Engineer: The target is a UspA domain-containing protein from Digenea, possibly just one domain of it.
Target sequence: MSRRLSTFSKVPPIGSRSVLIAIDGSEHSKKAFDYYVNWLHRPDDSVTIYHAVEPVSLPTLSLSSPMANVKRVRELENDYSAECLRHNLIYQFLYESVEHIGASIIQQVEKYEVRLIVIGSRGLGAIKRTIMGSVSDYVVHHANTAVCVVPSIDEVECTS
Starting nanobody, numbered sequentially: QVQLQESGGGLVQAGGSLRLSCAASGSISSDSDSGWYRQAPGKEREFVAAILSSGGTDYADSVKGRFTISRDNAKNTVYLQMNSLKPEDTAVYYCAVFLPSGIFQRYWGQGTQVTVSS

Here is the predicted structure of the unmutated complex.
Amino acid sequence: MSRRLSTFSKVPPIGSRSVLIAIDGSEHSKKAFDYYVNWLHRPDDSVTIYHAVEPVSLPTLSLSSPMANVKRVRELENDYSAECLRHNLIYQFLYESVEHIGASIIQQVEKYEVRLIVIGSRGLGAIKRTIMGSVSDYVVHHANTAVCVVPSIDEVECTS
Amino acid sequence: QVQLQESGGGLVQAGGSLRLSCAASGSISSDSDSGWYRQAPGKEREFVAAILSSGGTDYADSVKGRFTISRDNAKNTVYLQMNSLKPEDTAVYYCAVFLPSGIFQRYWGQGTQVTVSS
């Protein structure tokens, strides 16, 4: 009888549906997470909360120091971890600094055997590294698995 | 490999207090997120309280101001102090522990019964 590992590798448990939710700290990505929780979630889902950002411009630091960026990411992780615990989700939080956010999402889909990607619709962000619209377009065109693109609630209300 | 044991449940009169403990064995660190959940007969398991590795806490609206979650890292134990108990708090209380981020791992305890009589 094979023994189940007490700590799983980064591969989701057998029989669970692997879900990736891409976030950038914006209200658009928060609405995508909320939509998943309220309308898409299944009890045995394994959820990857994925935060990828482009590197700050070389050779200078961003508007904030490297330590401020670490603090920002920790606070974002804490906020989503609290939400995941609140909703009794099986989850992990991943942060990466990457050259191409869309491509990095596709890479995680293969790594974690993702069966559903949840991502916010395109929005007008003030910061280039939060451009979820071009990221969602890339993911839709390149993913080999289901993609749910969640519009803003305001956009949905305008069309109804 | 982590095993969790809840204790501190029992029968209490409305308005009373109980303190639940969740002791972890095995390789677990203070970097884990933890939570308390409860399940009344015929109902779904619901969130009660969470304590993150950062020390941040969160509570269900129904218990906020009455319940306090805390952690003693030296004892590898998470606590739930329950004050001003109501009959609606009657349930089996479960502790859950999530290993540090980047691991799809959640452990449950066996549960401890809390019964609040009016």
């Amino acid at each position: 009888m094979s023994r189940r590992l007490s700590t799983f590798s980064k591969v989701p448990p057998i029989g669970s549906r692997s879900v990736l939710i891409a976030i950038d700290g914006s209200e658009h990505s928060k609405k995508a997470f909320d939509y998943y929780v309220n309308w898409l979630h299944r009890p045995d889902d394994s959820v990857t909360i994925y935060h990828a950002v482009e590197p700050v411009s070389l050779p200078t630091l961003s508007l904030s120091s490297p330590m401020a960026n670490v603090k920002r990411v920790r606070e974002l992780e804490n906020d989503y971890s609290a939400e995941c615990l609140r909703h009794n989700l099986i989850y992990q939080f991943l942060y990466e600094s990457v050259e191409h956010i869309g491509a990095s999402i596709i890479q995680q889909v293969e790594k974690y055997e993702v069966r559903l990607i949840v991502i916010g619709s395109r929005g007008l962000g003030a910061i280039k590294r939060t451009i979820m619209g071009s990221v969602s377009d890339y993911v839709v065109h390149h993913a080999n698995t289901a993609v749910c693109v969640v519009p803003s609630i305001d956009e949905v209300e305008c069309t109804s | 490999q982590v095993q969790l044991q809840e204790s501190g449940g029992g029968l209490v009169q409305a308005g009373g207090s109980l303190r639940l403990s969740c002791a972890a064995s095995g390789s677990i660190s203070s970097d884990s997120d933890s939570g308390w959940y409860r399940q009344a007969p015929g109902k779904e398991r619901e969130f009660v309280a969470a304590i993150l590795s950062s020390g941040g806490t969160d509570y269900a609206d129904s218990v906020k101001g009455r319940f306090t979650i805390s952690r003693d890292n030296a004892k590898n134990t998470v606590y739930l102090q329950m004050n001003s108990l109501k009959p609606e708090d009657t349930a089996v209380y479960y502790c859950a522990v999530f290993l540090p981020s980047g691991i799809f791992q959640r452990y449950w305890g066996q549960g401890t019964q809390v019964t609040v009589s009016s």
Where is the site?

Analyst: It spans the target's helical N78, S81, A82, L85 and R86, the N88 loop, and the strand carrying Y91 and Q92. All structures and binding effects here come from computation, not measurement.

Engineer: With D33->E + S101->E in the binder, is binding tightened or loosened?

Analyst: Greatly loosened, by prediction. In CDR1, D33 rests against target L85 and hydrogen-bonds to Y91, while CDR3's S101 has no stable partner. The variant has no reliable pose. Glutamate may overreach at 33, but either change could be responsible.

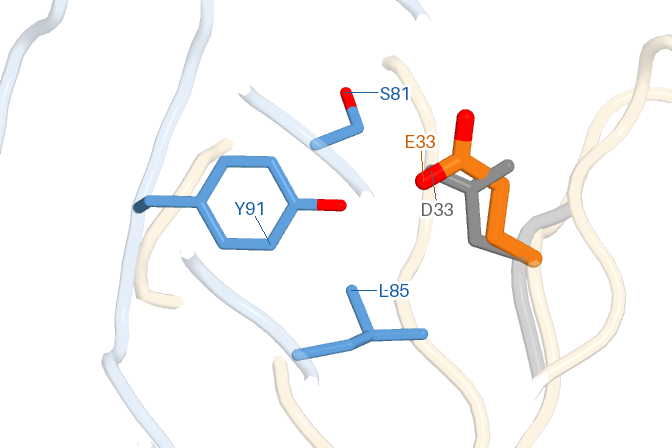
D33->E overlaid on the parent pose near target S81, L85 and Y91, with the old side chain gray, the new orange and the target blue. Only one of the repeated predictions is pictured each time, with dashes for its possible hydrogen bonds; only those that persist from model to model count as bonds in the text.

Engineer: Can I order I103->N + Q105->K without worrying about losing binding?

Analyst: No, predicted binding drops sharply, with no dependable pose. In CDR3, I103 only grazes target Y91 and Q92, and Q105 makes no lasting contact, so contacts hardly explain it.

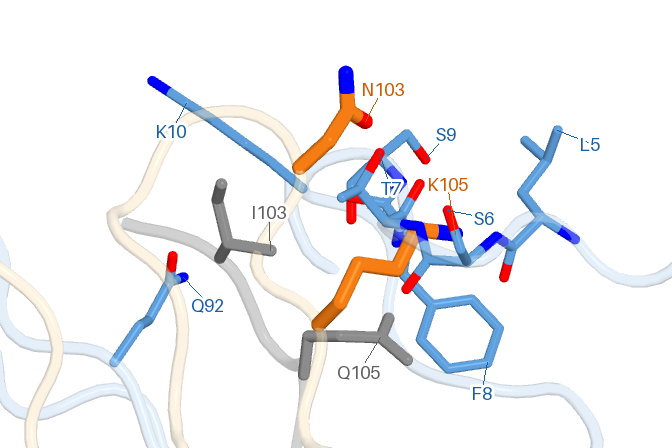
I103->N + Q105->K overlaid on the parent pose near target K10 and Q92.

Engineer: Would I103->T + R106->F help or hurt?

Analyst: Hurt badly, the prediction says, leaving the pose uncertain. CDR3's R106 hydrogen-bonds to target N88's side chain and backbone. Phenylalanine cannot, a plausible cause, though I103 changes too.

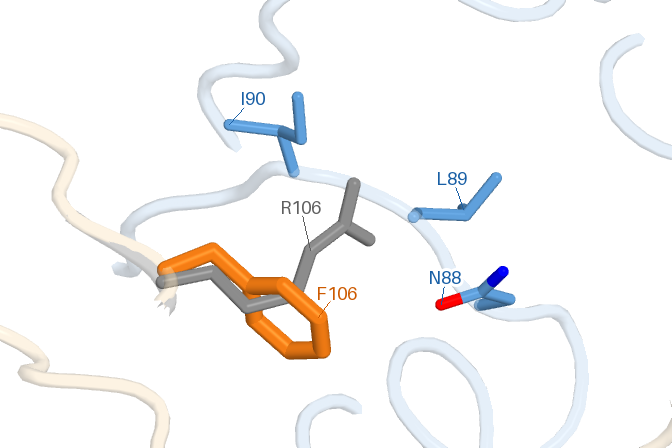
R106->F overlaid on the parent pose near target N88, L89 and I90.

Engineer: Up, down or flat: how does L52->N + S101->L affect binding?

Analyst: Predicted far down, without a trustworthy pose. CDR2's L52 lies against target N78, S81 and A82. Polar asparagine may cover that helix poorly, though leucine at the previously uninvolved 101 could contribute.

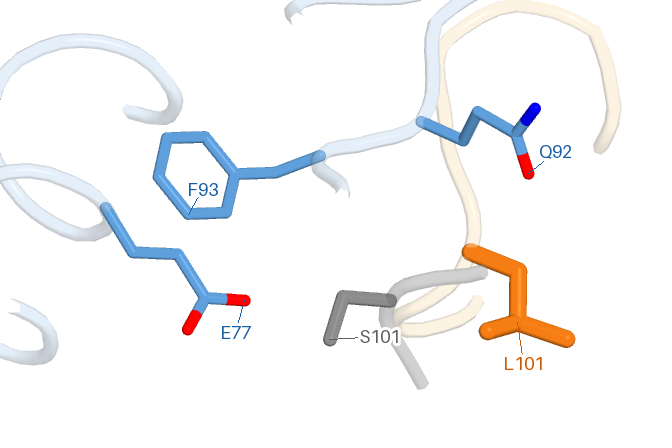
S101->L overlaid on the parent pose near target E77, Q92 and F93.

Engineer: Does S34->G + Y107->N gain or lose affinity against the parent sequence?

Analyst: It loses predicted affinity. CDR1's position 34 gives up a faint touch on target L85, CDR3's 107 stays unengaged, and binder S101 gains a hydrogen bond to target F93's backbone. Perhaps the smaller residues support the loops less well.

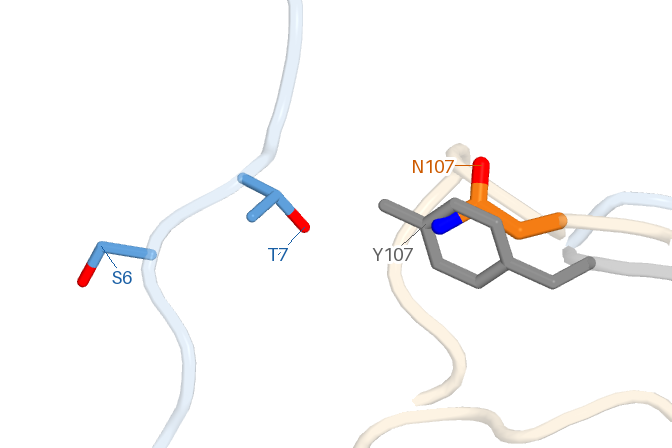
Y107->N near target S6 and T7.

Engineer: Does L52->I + G102->P tighten or loosen binding?

Analyst: Loosens it severely, by the look of the prediction, and no pose is convincing. Isoleucine branches closer to the backbone, possibly spoiling the helix fit. Proline could also strain CDR3, where G102 skims target K10 and Q92.

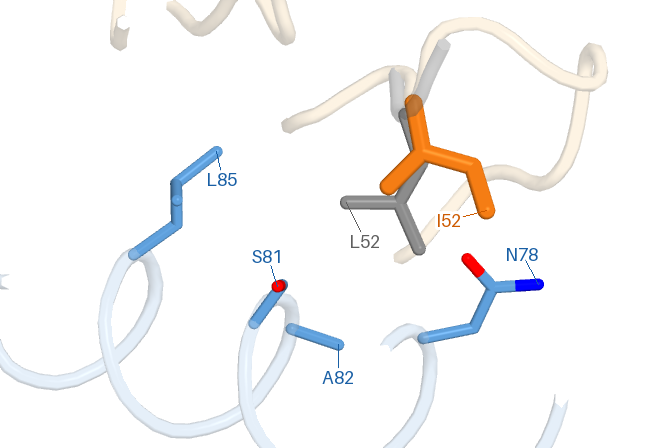
L52->I overlaid on the parent pose near target N78, S81, A82 and L85.

Engineer: Can I order Y59->I + Y107->D without losing binding?

Analyst: No, expect a steep drop, with the pose unresolved. CDR2's Y59 bonds to target R86 through its backbone, which isoleucine retains, and Y107 has no regular partner. The contacts leave this unexplained.

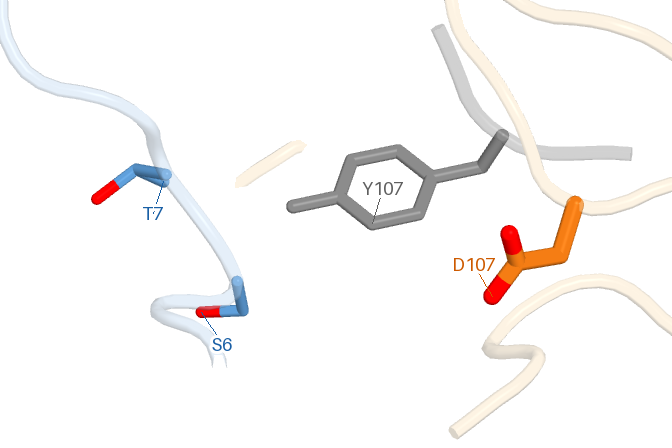
Y107->D overlaid on the parent pose near target S6 and T7.

Engineer: Would Y59->F + F104->P help or hurt?

Analyst: Help, as modelled. F59 keeps the backbone bond to target R86. In CDR3, F104 touches target P12, S46, V47, Y91 and Q92, whereas P104 sits against I90, Y91 and Q92 in a shifted pose. Proline may brace the loop against that strand, though neither change is isolated. This becomes the parent sequence.

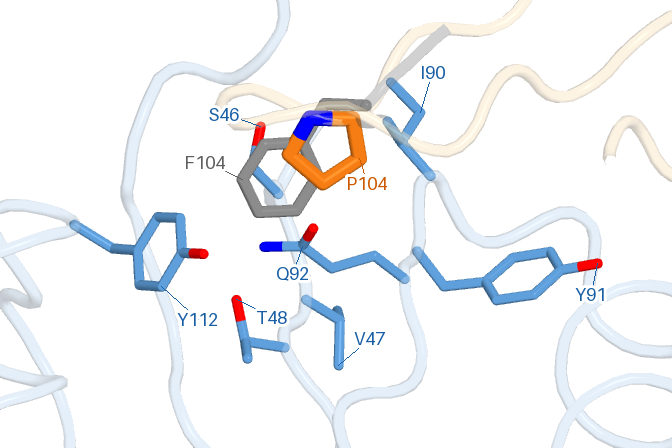
F104->P near target S46, V47, I90, Y91 and Q92.

Engineer: Up, down or flat for G56->S + P100->A?

Analyst: Up, by prediction. Neither original residue holds a contact. Now CDR2's S56 brushes target N78 and CDR3's A100 nestles against Q92. Removing proline's constraint may let the loop settle there, but serine could contribute. Both carry forward.

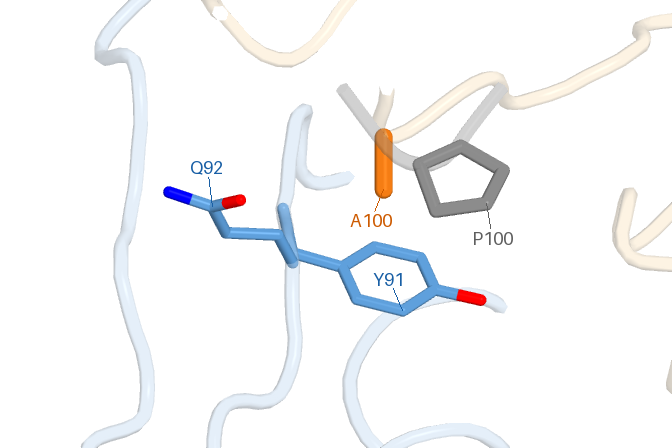
P100->A near target Y91 and Q92.

Engineer: Does L52->E + D58->S gain or lose affinity?

Analyst: It loses a great deal of predicted affinity and has no credible pose. L52 now covers target N78, S81 and L85, an awkward place for a charge. Serine also cannot supply the salt bridge from CDR2's D58 to target R86. Either could matter.

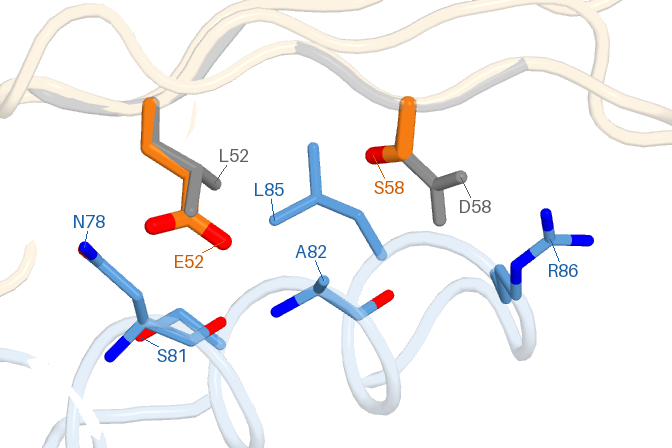
L52->E + D58->S overlaid on the parent pose near target N78, S81, L85 and R86.

Engineer: With L52->Y + R106->N, is binding tightened or loosened?

Analyst: Much looser in the prediction, with no settled pose. In this parent sequence, R106 forms a salt bridge with target D44, hydrogen-bonds to N88 and leans on N88 and I90. Asparagine lacks that reach and charge, and tyrosine may crowd the helix.

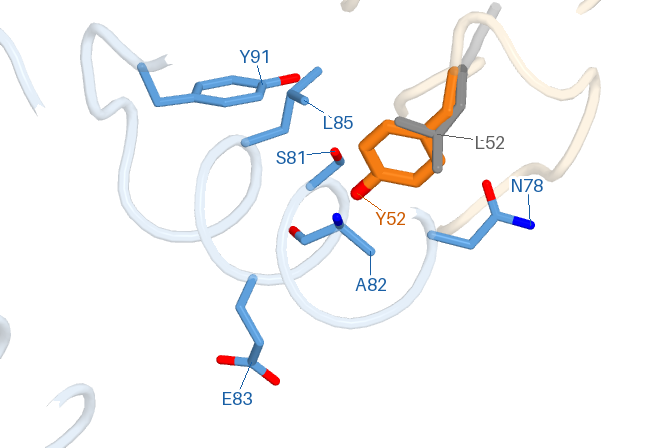
L52->Y overlaid on the parent pose near target N78, S81, A82 and L85.

Engineer: Can I order L52->F + S56->M without worry?

Analyst: No, computed binding falls heavily. F52 meets target S81, A82 and L85 but leaves N78, which M56 now presses against. Binder D33 loses its packing on L85, suggesting the added bulk disturbs neighboring contacts.

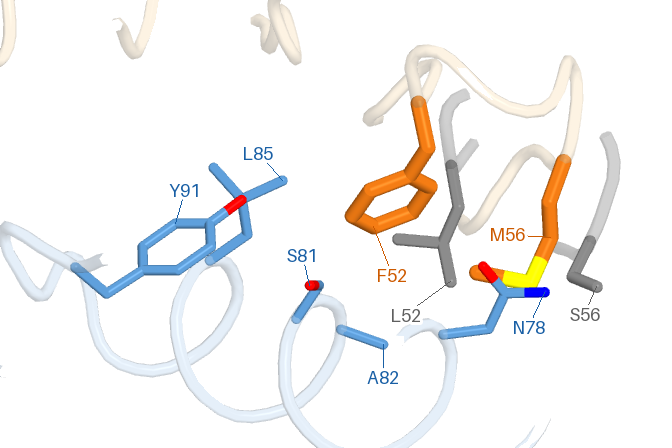
L52->F + S56->M near target N78, S81, A82 and L85.

Engineer: Would S54->A + F98->S help or hurt?

Analyst: Hurt greatly, as predicted. CDR2's S54 hydrogen-bonds to target N78, which alanine merely grazes. CDR3's F98 spans target L85 and Y91, while serine reaches only Y91. The pose shifts, and binder R106 gains a bond to L89's backbone but loses D44, I90 and N88's backbone. The hydroxyl, the ring or both may anchor the pose.

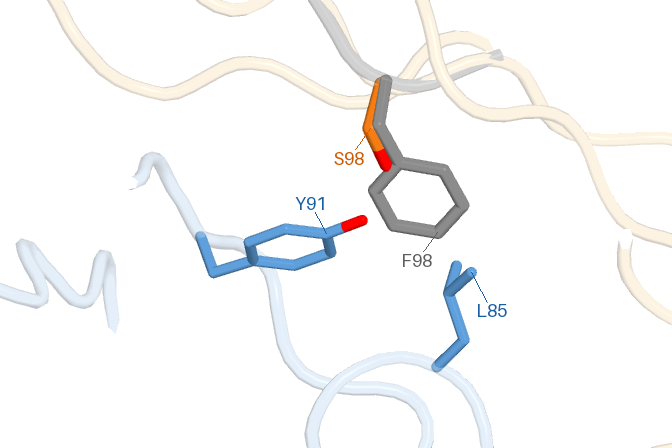
F98->S near target L85 and Y91, with the old binder overlaid on the new pose.

Engineer: Up, down or flat for D33->N + S101->I?

Analyst: Predicted up, and both changes join the parent sequence. N33 keeps the contact with target L85 and the hydrogen bond to Y91, while I101 still has no stable partner. A neutral group of aspartate's size may sit more comfortably beside leucine, but the contacts don't settle the cause.

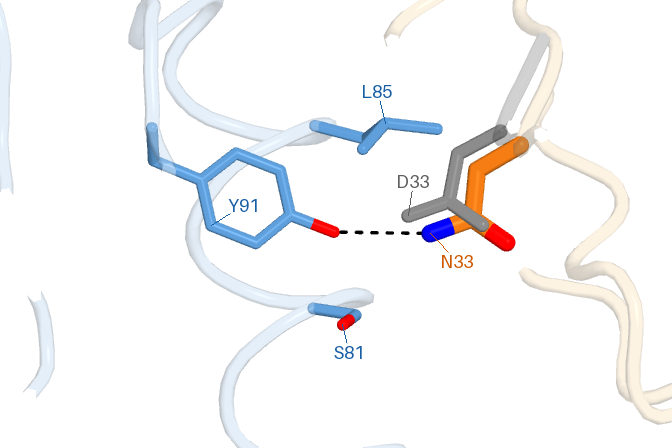
D33->N near target S81, L85 and Y91.

Engineer: Does F59->D + Q105->Y gain or lose affinity?

Analyst: It loses affinity, by prediction. D59 preserves the backbone bond to target R86, and Y105, like Q105, only skims I90. Contacts give no explanation, though both nonaromatic replacements at 59 accompany losses, hinting that a ring supports CDR2.

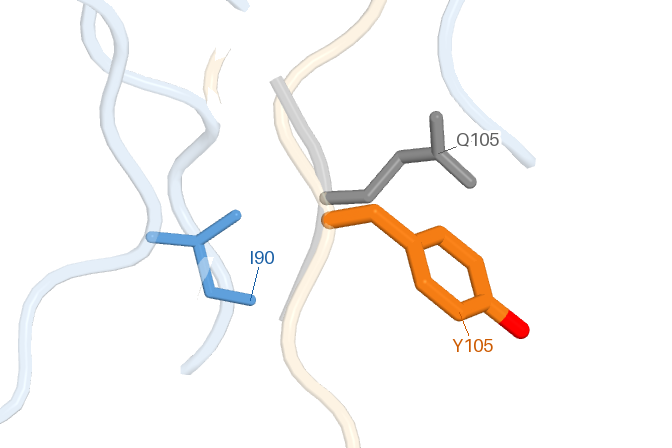
Q105->Y near target I90.

Engineer: Which design comes out best?

Analyst: The one carrying D33->N + G56->S + Y59->F + P100->A + S101->I + F104->P. Its predicted binding is far better than the start's, with a confidently modelled interface.
Final sequence: QVQLQESGGGLVQAGGSLRLSCAASGSISSDSNSGWYRQAPGKEREFVAAILSSGSTDFADSVKGRFTISRDNAKNTVYLQMNSLKPEDTAVYYCAVFLAIGIPQRYWGQGTQVTVSS

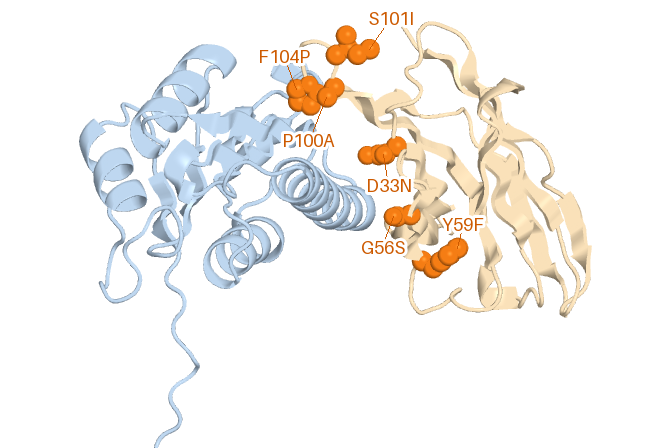
The final complex, with the target pale blue, the binder pale orange and changed side chains as orange spheres.

Engineer: What does this target want from a binder?

Analyst: The predictions favor nonpolar cover for target L85, from binder F47, A50 and F98, with L52 along the helix. Hydrogen bonds surround it: binder N33 to target Y91, S54 to N78, and Y37 to L85's backbone. Opposite charges pair binder D58 with target R86, and binder R106 with target D44. Binder R106, Y37 and W108 also engage target N88. Compact A100 and P104 suit the target's I90 to Q92 stretch, and an aromatic residue seems preferred at binder 59.

They disfavor replacing binder L52 or R106, removing the D58 charge, the S54 hydroxyl or the F98 ring, and swapping out I103 or Y107. Every variant pairs two changes, so these single-position preferences remain inferences.